Mutating a minibinder against a DUF1214 protein

The target is a DUF1214 domain-containing protein from Actinomycetes, and the binder is a 69-residue helical miniprotein.

Target sequence: MAYSQIYINPATEAVYPVCETDHLGRSLTGAHNYSITFAPDDLPPAEHFWSLTMYHRRGLLCDNVIGRHAITDRTPGLEVNDDGTLALLLQHARPSSAANWLPCPPGEFRVMLRLYGPRDLSWSPPAIVRVG

Starting binder: LISKLIKKFDQKKMSDGEFLLFDQMLSFVGGIPMSENEIINLIKLMKKYPKVTDKFINEYFKVKKELSQ

Co-folded model of the target and the binder:
């Protein structure tokens, strides 16, 4: 529900879910801290690769202190929780560990999840949850 | 088209910036609607990484020719 999907012909080659709101339908903004959490067996099912890219609400890429514009399945050093979940941190403020941080602007933002070679077209990304 | 293009590149040899460009070019040729700001992002990245840009354009036309058999 929080993600709008962009279906481009042919959808079997790529899907591009876009999210501009949190799990309660509120606009995403760097005034708050958010997480997107993947279950242990529920990473984006992409044959080739997946990426989660951060944008200003108006669509510009965001310069940031760690130079990170996206988290992808090639991103090294992502930290998995003890229960096997992967939580990515969407926030402007630097977290205590930057390993899973995808920095956002101080204002409104959106993210795009890209799956190339989707293995399961019924798969839906987890909601973005405000945590602070 | 997307699958064939991806196979033409060695992702391990790309820097993070080159991979960001590659990812954005793939979604562009995949037909994602792009706002003016998203086009500006793409143009800036294409200018910053001209070798990846040139290779992508060349491989794109090769793949399009293969698919038009």
């Amino acid at each position: 529900m929080a993600y709008s999907q962009i279906y481009i012909n042919p959808a079997t080659e790529a899907v591009y879910p876009v999210c501009e709101t949190d799990h309660l339908g509120r606009s995403l903004t760097g005034a708050h801290n958010y997480s997107i959490t993947f279950a242990p067996d529920d990473l984006p099912p992409a044959e080739h690769f997946w990426s989660l890219t951060m944008y200003h609400r108006r669509g510009l890429l965001c310069d940031n202190v760690i130079g990170r514009h996206a988290i992808t399945d090639r991103t090294p050093g992502l930290e998995v929780n003890d229960d096997g979940t992967l939580a990515l941190l969407l926030q402007h403020a630097r977290p205590s560990s930057a390993a899973n941080w995808l920095p956002c602007p101080p204002g409104e933002f959106r993210v795009m999840l890209r799956l190339y070679g989707p293995r399961d077209l019924s798969w839906s990304p987890p909601a973005i949850v405000r945590v602070g | 088209l997307i699958s064939k293009l991806i196979k033409k590149f060695d992702q391990k040899k790309m820097s993070d910036g080159e991979f960001l460009l590659f990812d954005q070019m793939l979604s562009f040729v995949g037909g994602i609607p792009m706002s003016e700001n998203e086009i500006i992002n793409l143009i800036k990245l294409m200018k910053k990484y001209p070798k990846v840009t040139d290779k992508f354009i060349n491989e794109y036309f090769k793949v399009k020719k293969e698919l038009s058999q």

The target's site combines strand residues, including His48, Phe49, Arg114 and Tyr116, with helical Glu13 and loops bearing Tyr16, Arg58 to Leu61, and Arg74. All structures and binding changes here are computed, not measured. Each binder mutant is built on and compared with the incumbent, the best design so far.

Q: Binder Leu1 hydrogen-bonds through its backbone to target Glu13, and Leu20 touches target His69. Asp23, in helix 2, bonds to target Ser51, Tyr116 and Arg114. Say whether L1E, L20S and D23L raise predicted binding.

A: They don't; they lower it sharply, leaving no reliable pose. Losing Asp23's polar network is a plausible cause, though not isolated.

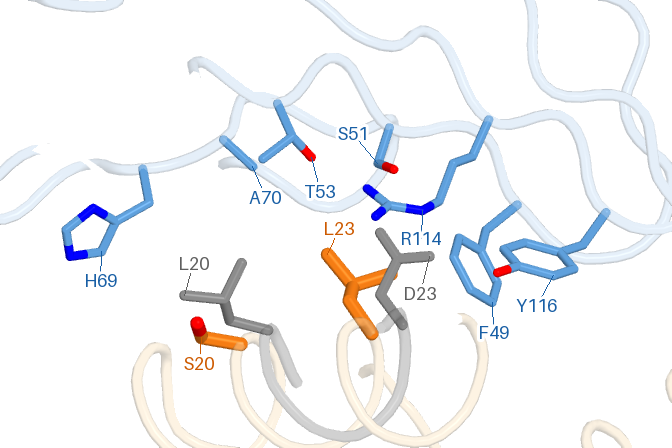
D23L and L20S near target Ser51, His69, Arg114 and Tyr116, with old side chains gray, new ones orange and target residues blue. Each close-up shows one of several predicted models, with close polar atoms joined by dashes; the description keeps to bonds found in a majority of the models.

Q: Binder Asp16 forms a salt bridge with target Arg74, Phe22 touches target Phe49, and Asn37 bonds to target Arg58's backbone. What's the likely effect of D16L, F22A and N37F?

A: Likely a large loss in binding. The model cannot place this mutant with confidence, and any of the three could be responsible.

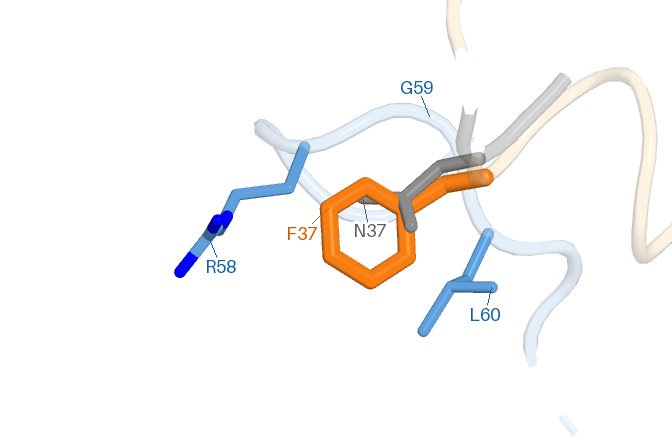
N37F beside target Arg58, Gly59 and Leu60.

Q: Binder Ser3 bonds to target Glu13 and His48, while loop residue Gln11 touches target Phe49 and bonds through its backbone to Arg74. Do S3D and Q11Y strengthen predicted binding?

A: Yes, and this mutant becomes the incumbent. Tyr11 lies against Phe49 and bonds to His48's backbone. Asp3 keeps the His48 bond but sits near like-charged Glu13. Aromatic packing may explain the gain, though neither mutation is tested alone.

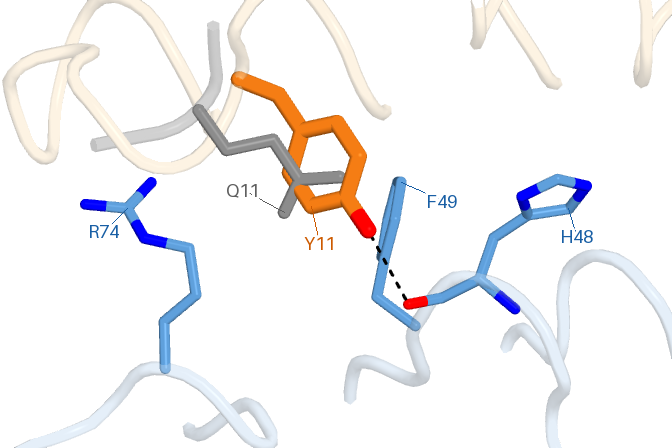
Q11Y among target His48, Phe49 and Arg74.

Q: Binder Asp3 bonds to target His48, Ile6 touches target His48 and Tyr116, and Leu26 touches target Phe49 and Tyr116. What's the predicted effect of D3P, I6T and L26Y on binding?

A: Negative, strongly so. Tyr26 keeps both neighbors, but Pro3 loses the hydrogen bond and Thr6 leaves Tyr116. Proline may also disturb helix 1.

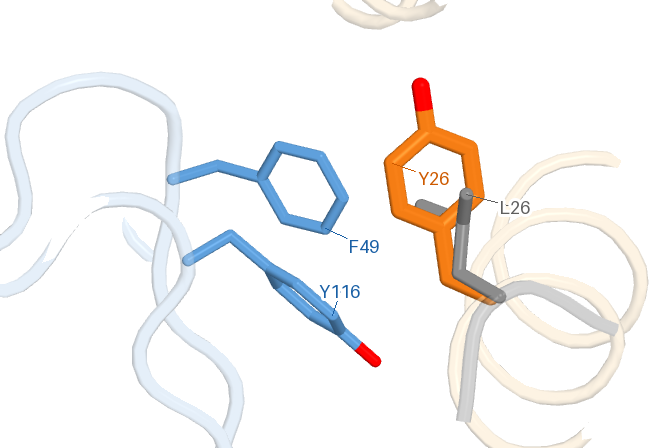
L26Y beside target Phe49 and Tyr116.

Q: Binder Leu45, in helix 3, only grazes target Leu61. Say whether L45M raises predicted binding.

A: It doesn't; it lowers it. Met45 reaches Leu61, but binder Asn37 and Asn41 lose bonds to the backbone of target Arg58 and Gly59. The longer side chain may nudge the helix out of position.

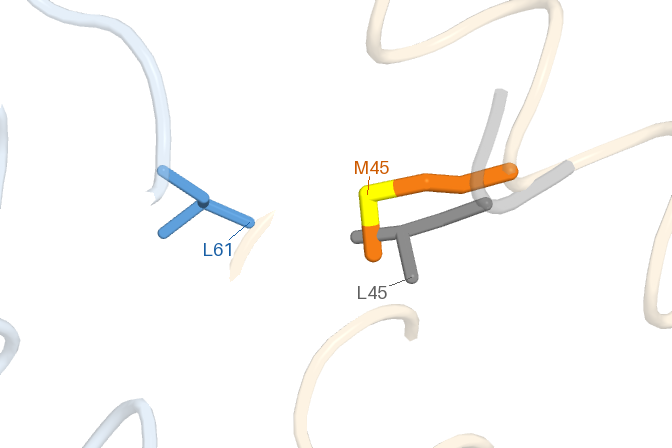
L45M near target Leu61.

Q: Binder Tyr11 rests against target Phe49 and bonds to target His48's backbone. What's the likely effect of Y11F?

A: Likely no real change in binding, so Tyr11 stays. Phe11 keeps the Phe49 contact and trades the His48 bond for a backbone bond to target Arg74. The hydroxyl appears dispensable.

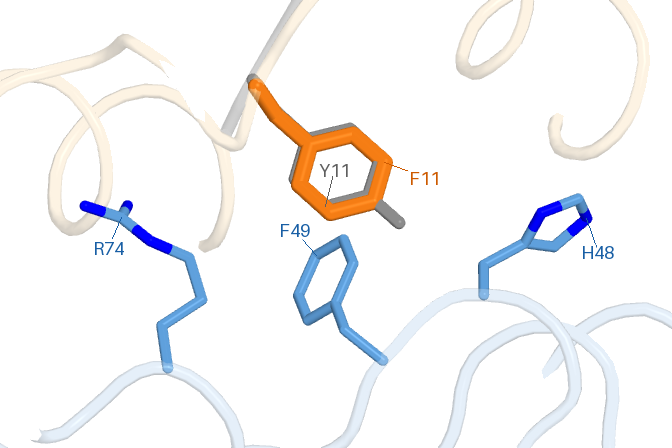
Y11F among target His48, Phe49 and Arg74.

Q: Binder Ser27 touches target Tyr16 and bonds to Arg114. Asn41, in helix 3, bonds to the backbone of target Gly59 and Leu61. Do S27A and N41R strengthen predicted binding?

A: No, binding gets much weaker. Arg41 finds a salt bridge with target Asp63 but loses both backbone bonds, and Ala27 hardly reaches Arg114. The new charge pair apparently cannot compensate.

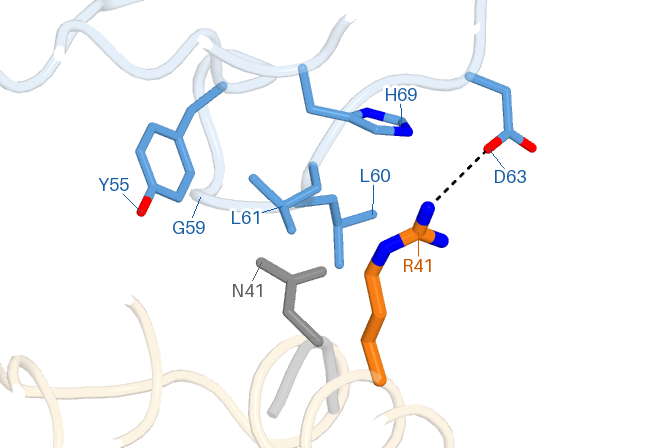
N41R near target Gly59, Leu61 and Asp63.

Q: Besides those backbone bonds, binder Asn41 nestles against target Leu60 and Leu61. What's the predicted effect of N41L alone?

A: Negative, by a wide margin. Leu41 touches only Leu60. Despite its hydrophobic neighbors, this position seems to need an amide, which can both donate and accept hydrogen bonds at the loop's backbone.

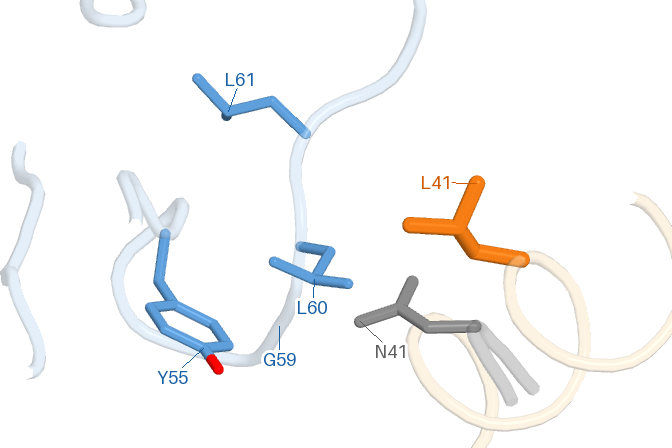
N41L beside target Gly59, Leu60 and Leu61.

Q: Binder Lys12 skims target Arg74, Asp16 forms a salt bridge with it, and Leu45 brushes target Leu61. Say whether K12E, D16E and L45E raise predicted binding.

A: They don't; it falls steeply. Glu12 bonds to Arg74 through its backbone, while Glu16 and Glu45 make no lasting target contact. Extra acid near an arginine does not guarantee a salt bridge.

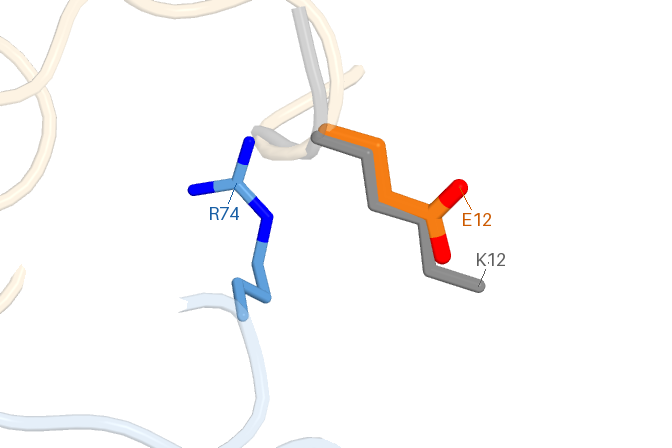
K12E near target Arg74.

Q: Binder Gln24 bonds to target Tyr55 and Arg114, loop residue Ile32 touches target Tyr16 and Met112, and Asn41 holds the target's loop backbone. What's the likely effect of Q24T, I32A and N41A?

A: Likely a loss in binding. Thr24 and Ala41 lose the hydrogen bonds, and Ala32 no longer reaches Met112. The smaller side chains probably leave gaps.

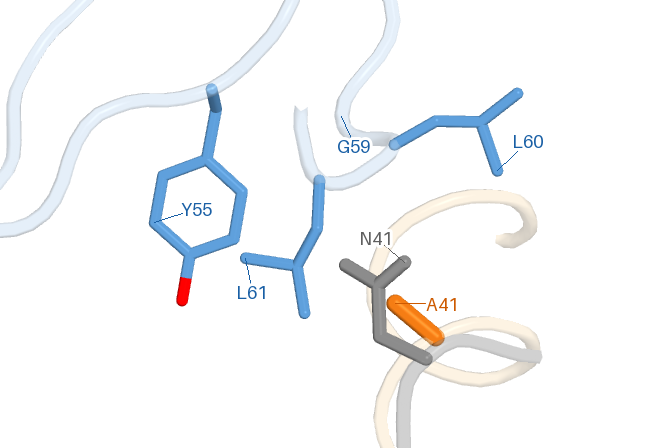
N41A beside target Gly59, Leu60 and Leu61.

Q: Binder Tyr11 contacts target His48 and Phe49, Asp23 bonds to target Ser51 and Tyr116, and Gln24 to target Tyr55 and Arg114. Do Y11E, D23A and Q24M strengthen predicted binding?

A: No, binding gets far weaker, with no trustworthy pose. Both mutants lacking Asp23 end this way, suggesting it is an anchor, though each carries other mutations.

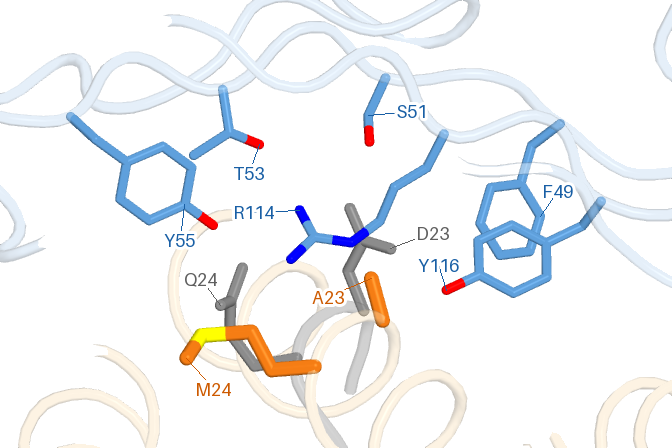
D23A and Q24M near target Ser51, Tyr55, Arg114 and Tyr116.

Q: Binder Ile32 sits against target Tyr16 and Met112. What's the predicted effect of I32L?

A: Positive, making this the incumbent. Leu32 has the same partners, and binder Asp16 loses its salt bridge to target Arg74, so the contacts don't explain the gain. Leucine's branching may simply fit this hydrophobic patch better.

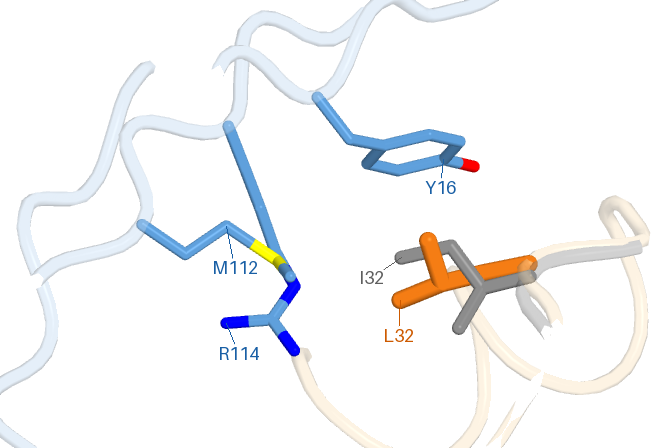
I32L near target Tyr16, Met112 and Arg114.

Q: Binder Asn58, in helix 4, has no stable contact with the target. Say whether N58K raises predicted binding.

A: It doesn't; binding is flat, and Asn58 stays. Lys58 also lies away from the interface, which probably explains the indifference.

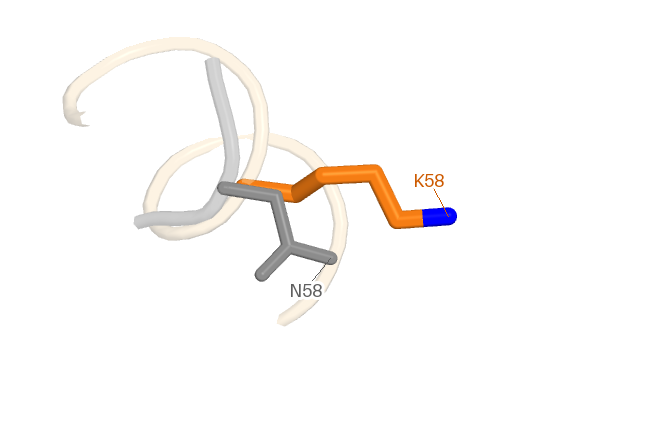
N58K, with no target residue close enough to draw.

Q: Binder Asp3 bonds to target His48 near Glu13, Ser27 bonds to target Arg114, and Leu32 touches target Tyr16 and Met112. What's the likely effect of D3N, S27Y and L32N?

A: Likely a loss in binding. Asn3 removes the charge repulsion and Tyr27 reaches Met112, but the hydrogen bond from position 27 disappears. Polar Asn32 leaves Met112 for target Ile8 and may suit this greasy surface poorly.

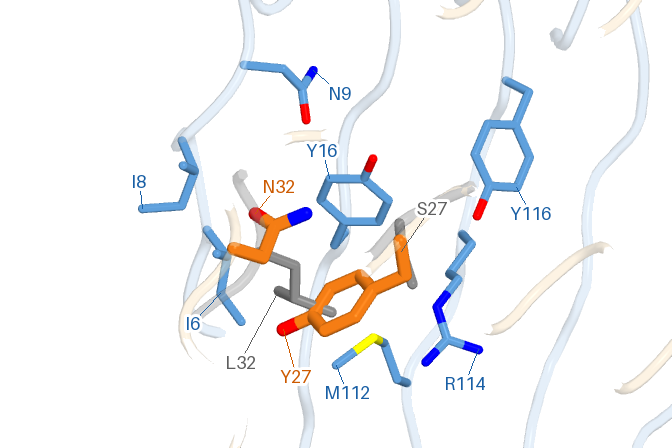
S27Y and L32N near target Ile8, Tyr16, Met112 and Arg114.

Q: Binder Phe19, in helix 2, lies against target Phe49 and Thr72, and Asn41 bonds to the backbone of target Gly59 and Leu61. Do F19A and N41E strengthen predicted binding?

A: No, binding gets weaker. Ala19 touches only target Arg74. Glu41 keeps the Leu61 bond but loses the one to Gly59, as fits a carboxylate that cannot donate. Either loss could matter.

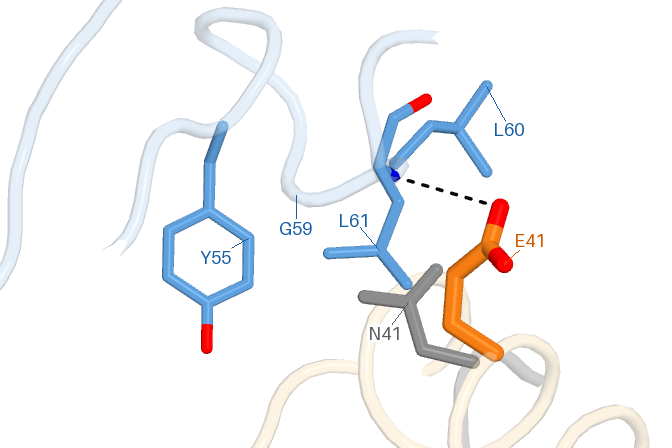
N41E beside target Gly59, Leu60 and Leu61.

Q: Binder Ile6 touches target His48 and Tyr116, Leu32 touches target Tyr16 and Met112, and Asn37 bonds to target Arg58's backbone. What's the predicted effect of I6T, L32V and N37Y?

A: Negative, heavily so. Thr6 loses Tyr116 and Val32 loses Met112, while Tyr37 bonds to Arg58 but no longer to its backbone. Thinner hydrophobic packing may contribute.

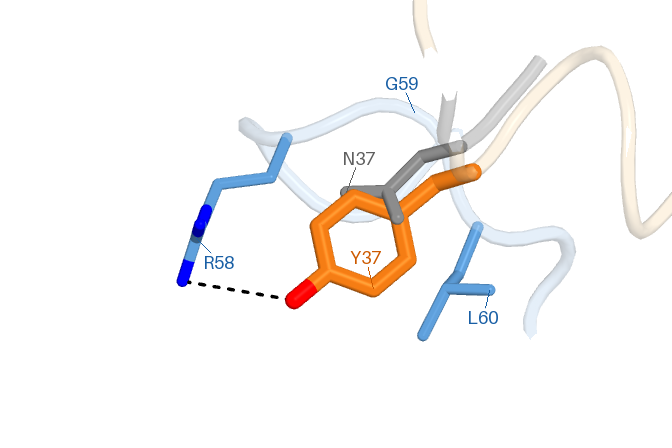
N37Y beside target Arg58, Gly59 and Leu60.

Q: Binder Leu26 rests on target Phe49 and Tyr116, while Lys64, in helix 4, is off the interface. Say whether L26P and K64R raise predicted binding.

A: They don't; they lower it greatly. Pro26 loses Phe49, binder Asp23 loses a bond to Tyr116, and Arg64 stays clear of the target. Proline probably distorts helix 2.

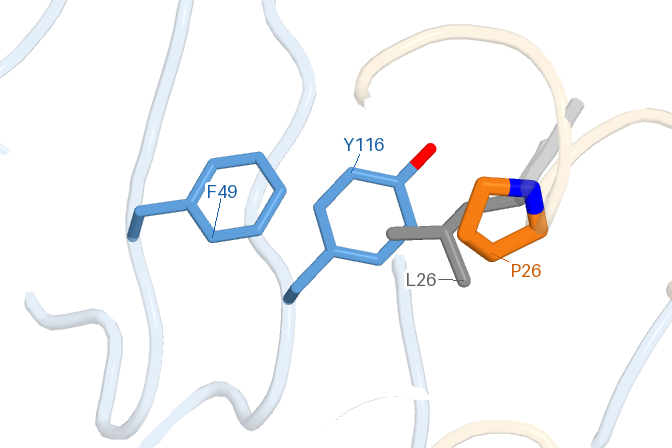
L26P beside target Phe49 and Tyr116.

Q: Binder Ile2 touches target Glu13 and Tyr116, Gln24 bonds to target Tyr55, and loop residue Met34 has no persistent target contact. What's the likely effect of I2L, Q24L and M34F?

A: Likely a gain in binding, so this mutant becomes the incumbent. Leu2 keeps the same contacts, Leu24 gives up the hydrogen bond, and Phe34 stays off the target. The contacts don't explain the improvement.

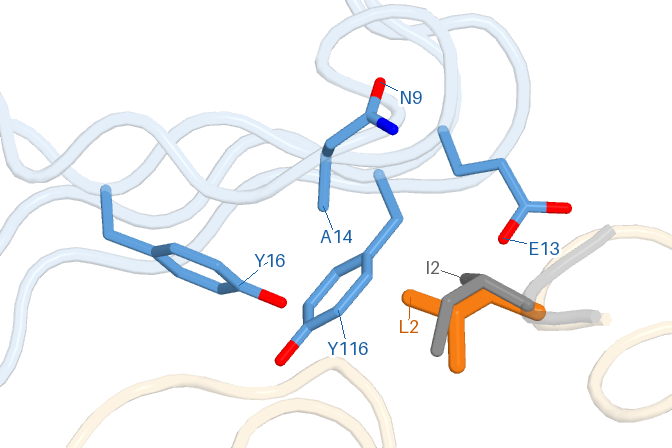
I2L near target Glu13, Tyr16 and Tyr116.

That mutant is the best overall, carrying I2L, S3D, Q11Y, Q24L, I32L and M34F. It has a confidently modelled interface and is predicted to bind far better than the start.

Final binder: LLDKLIKKFDYKKMSDGEFLLFDLMLSFVGGLPFSENEIINLIKLMKKYPKVTDKFINEYFKVKKELSQ

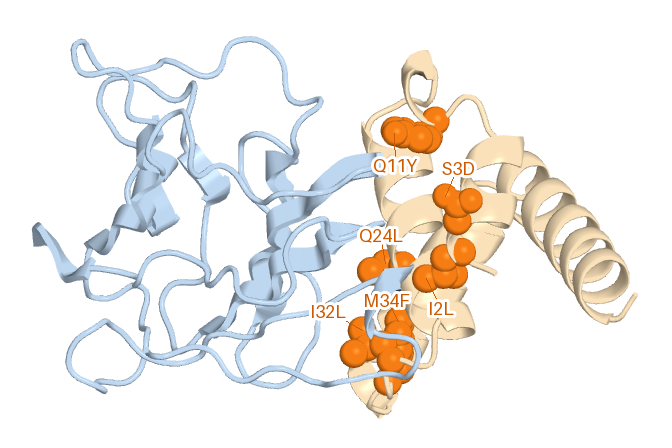
The final complex, with the target pale blue, the binder pale orange and changed side chains as orange spheres.

The predictions favor a binder that covers target Phe49 and Tyr116 with hydrophobic side chains at positions 2, 6, 19, 22 and 26, plus an aromatic ring at 11. Within that patch they favor Asp23, bonding to target Ser51, Arg114 and Tyr116, with small, polar Ser27 nearby. Most of these preferences rest on combined mutations.

Single mutations give firmer support to leucine at binder position 32, against target Tyr16 and Met112, and to Asn41, which joins Asn37 in gripping the target's loop backbone from Arg58 to Leu61. The predictions argue against replacing those asparagines, shrinking the hydrophobic contacts, putting proline in the interface helices, or trading backbone hydrogen bonds for extra packing, as methionine at 45 does.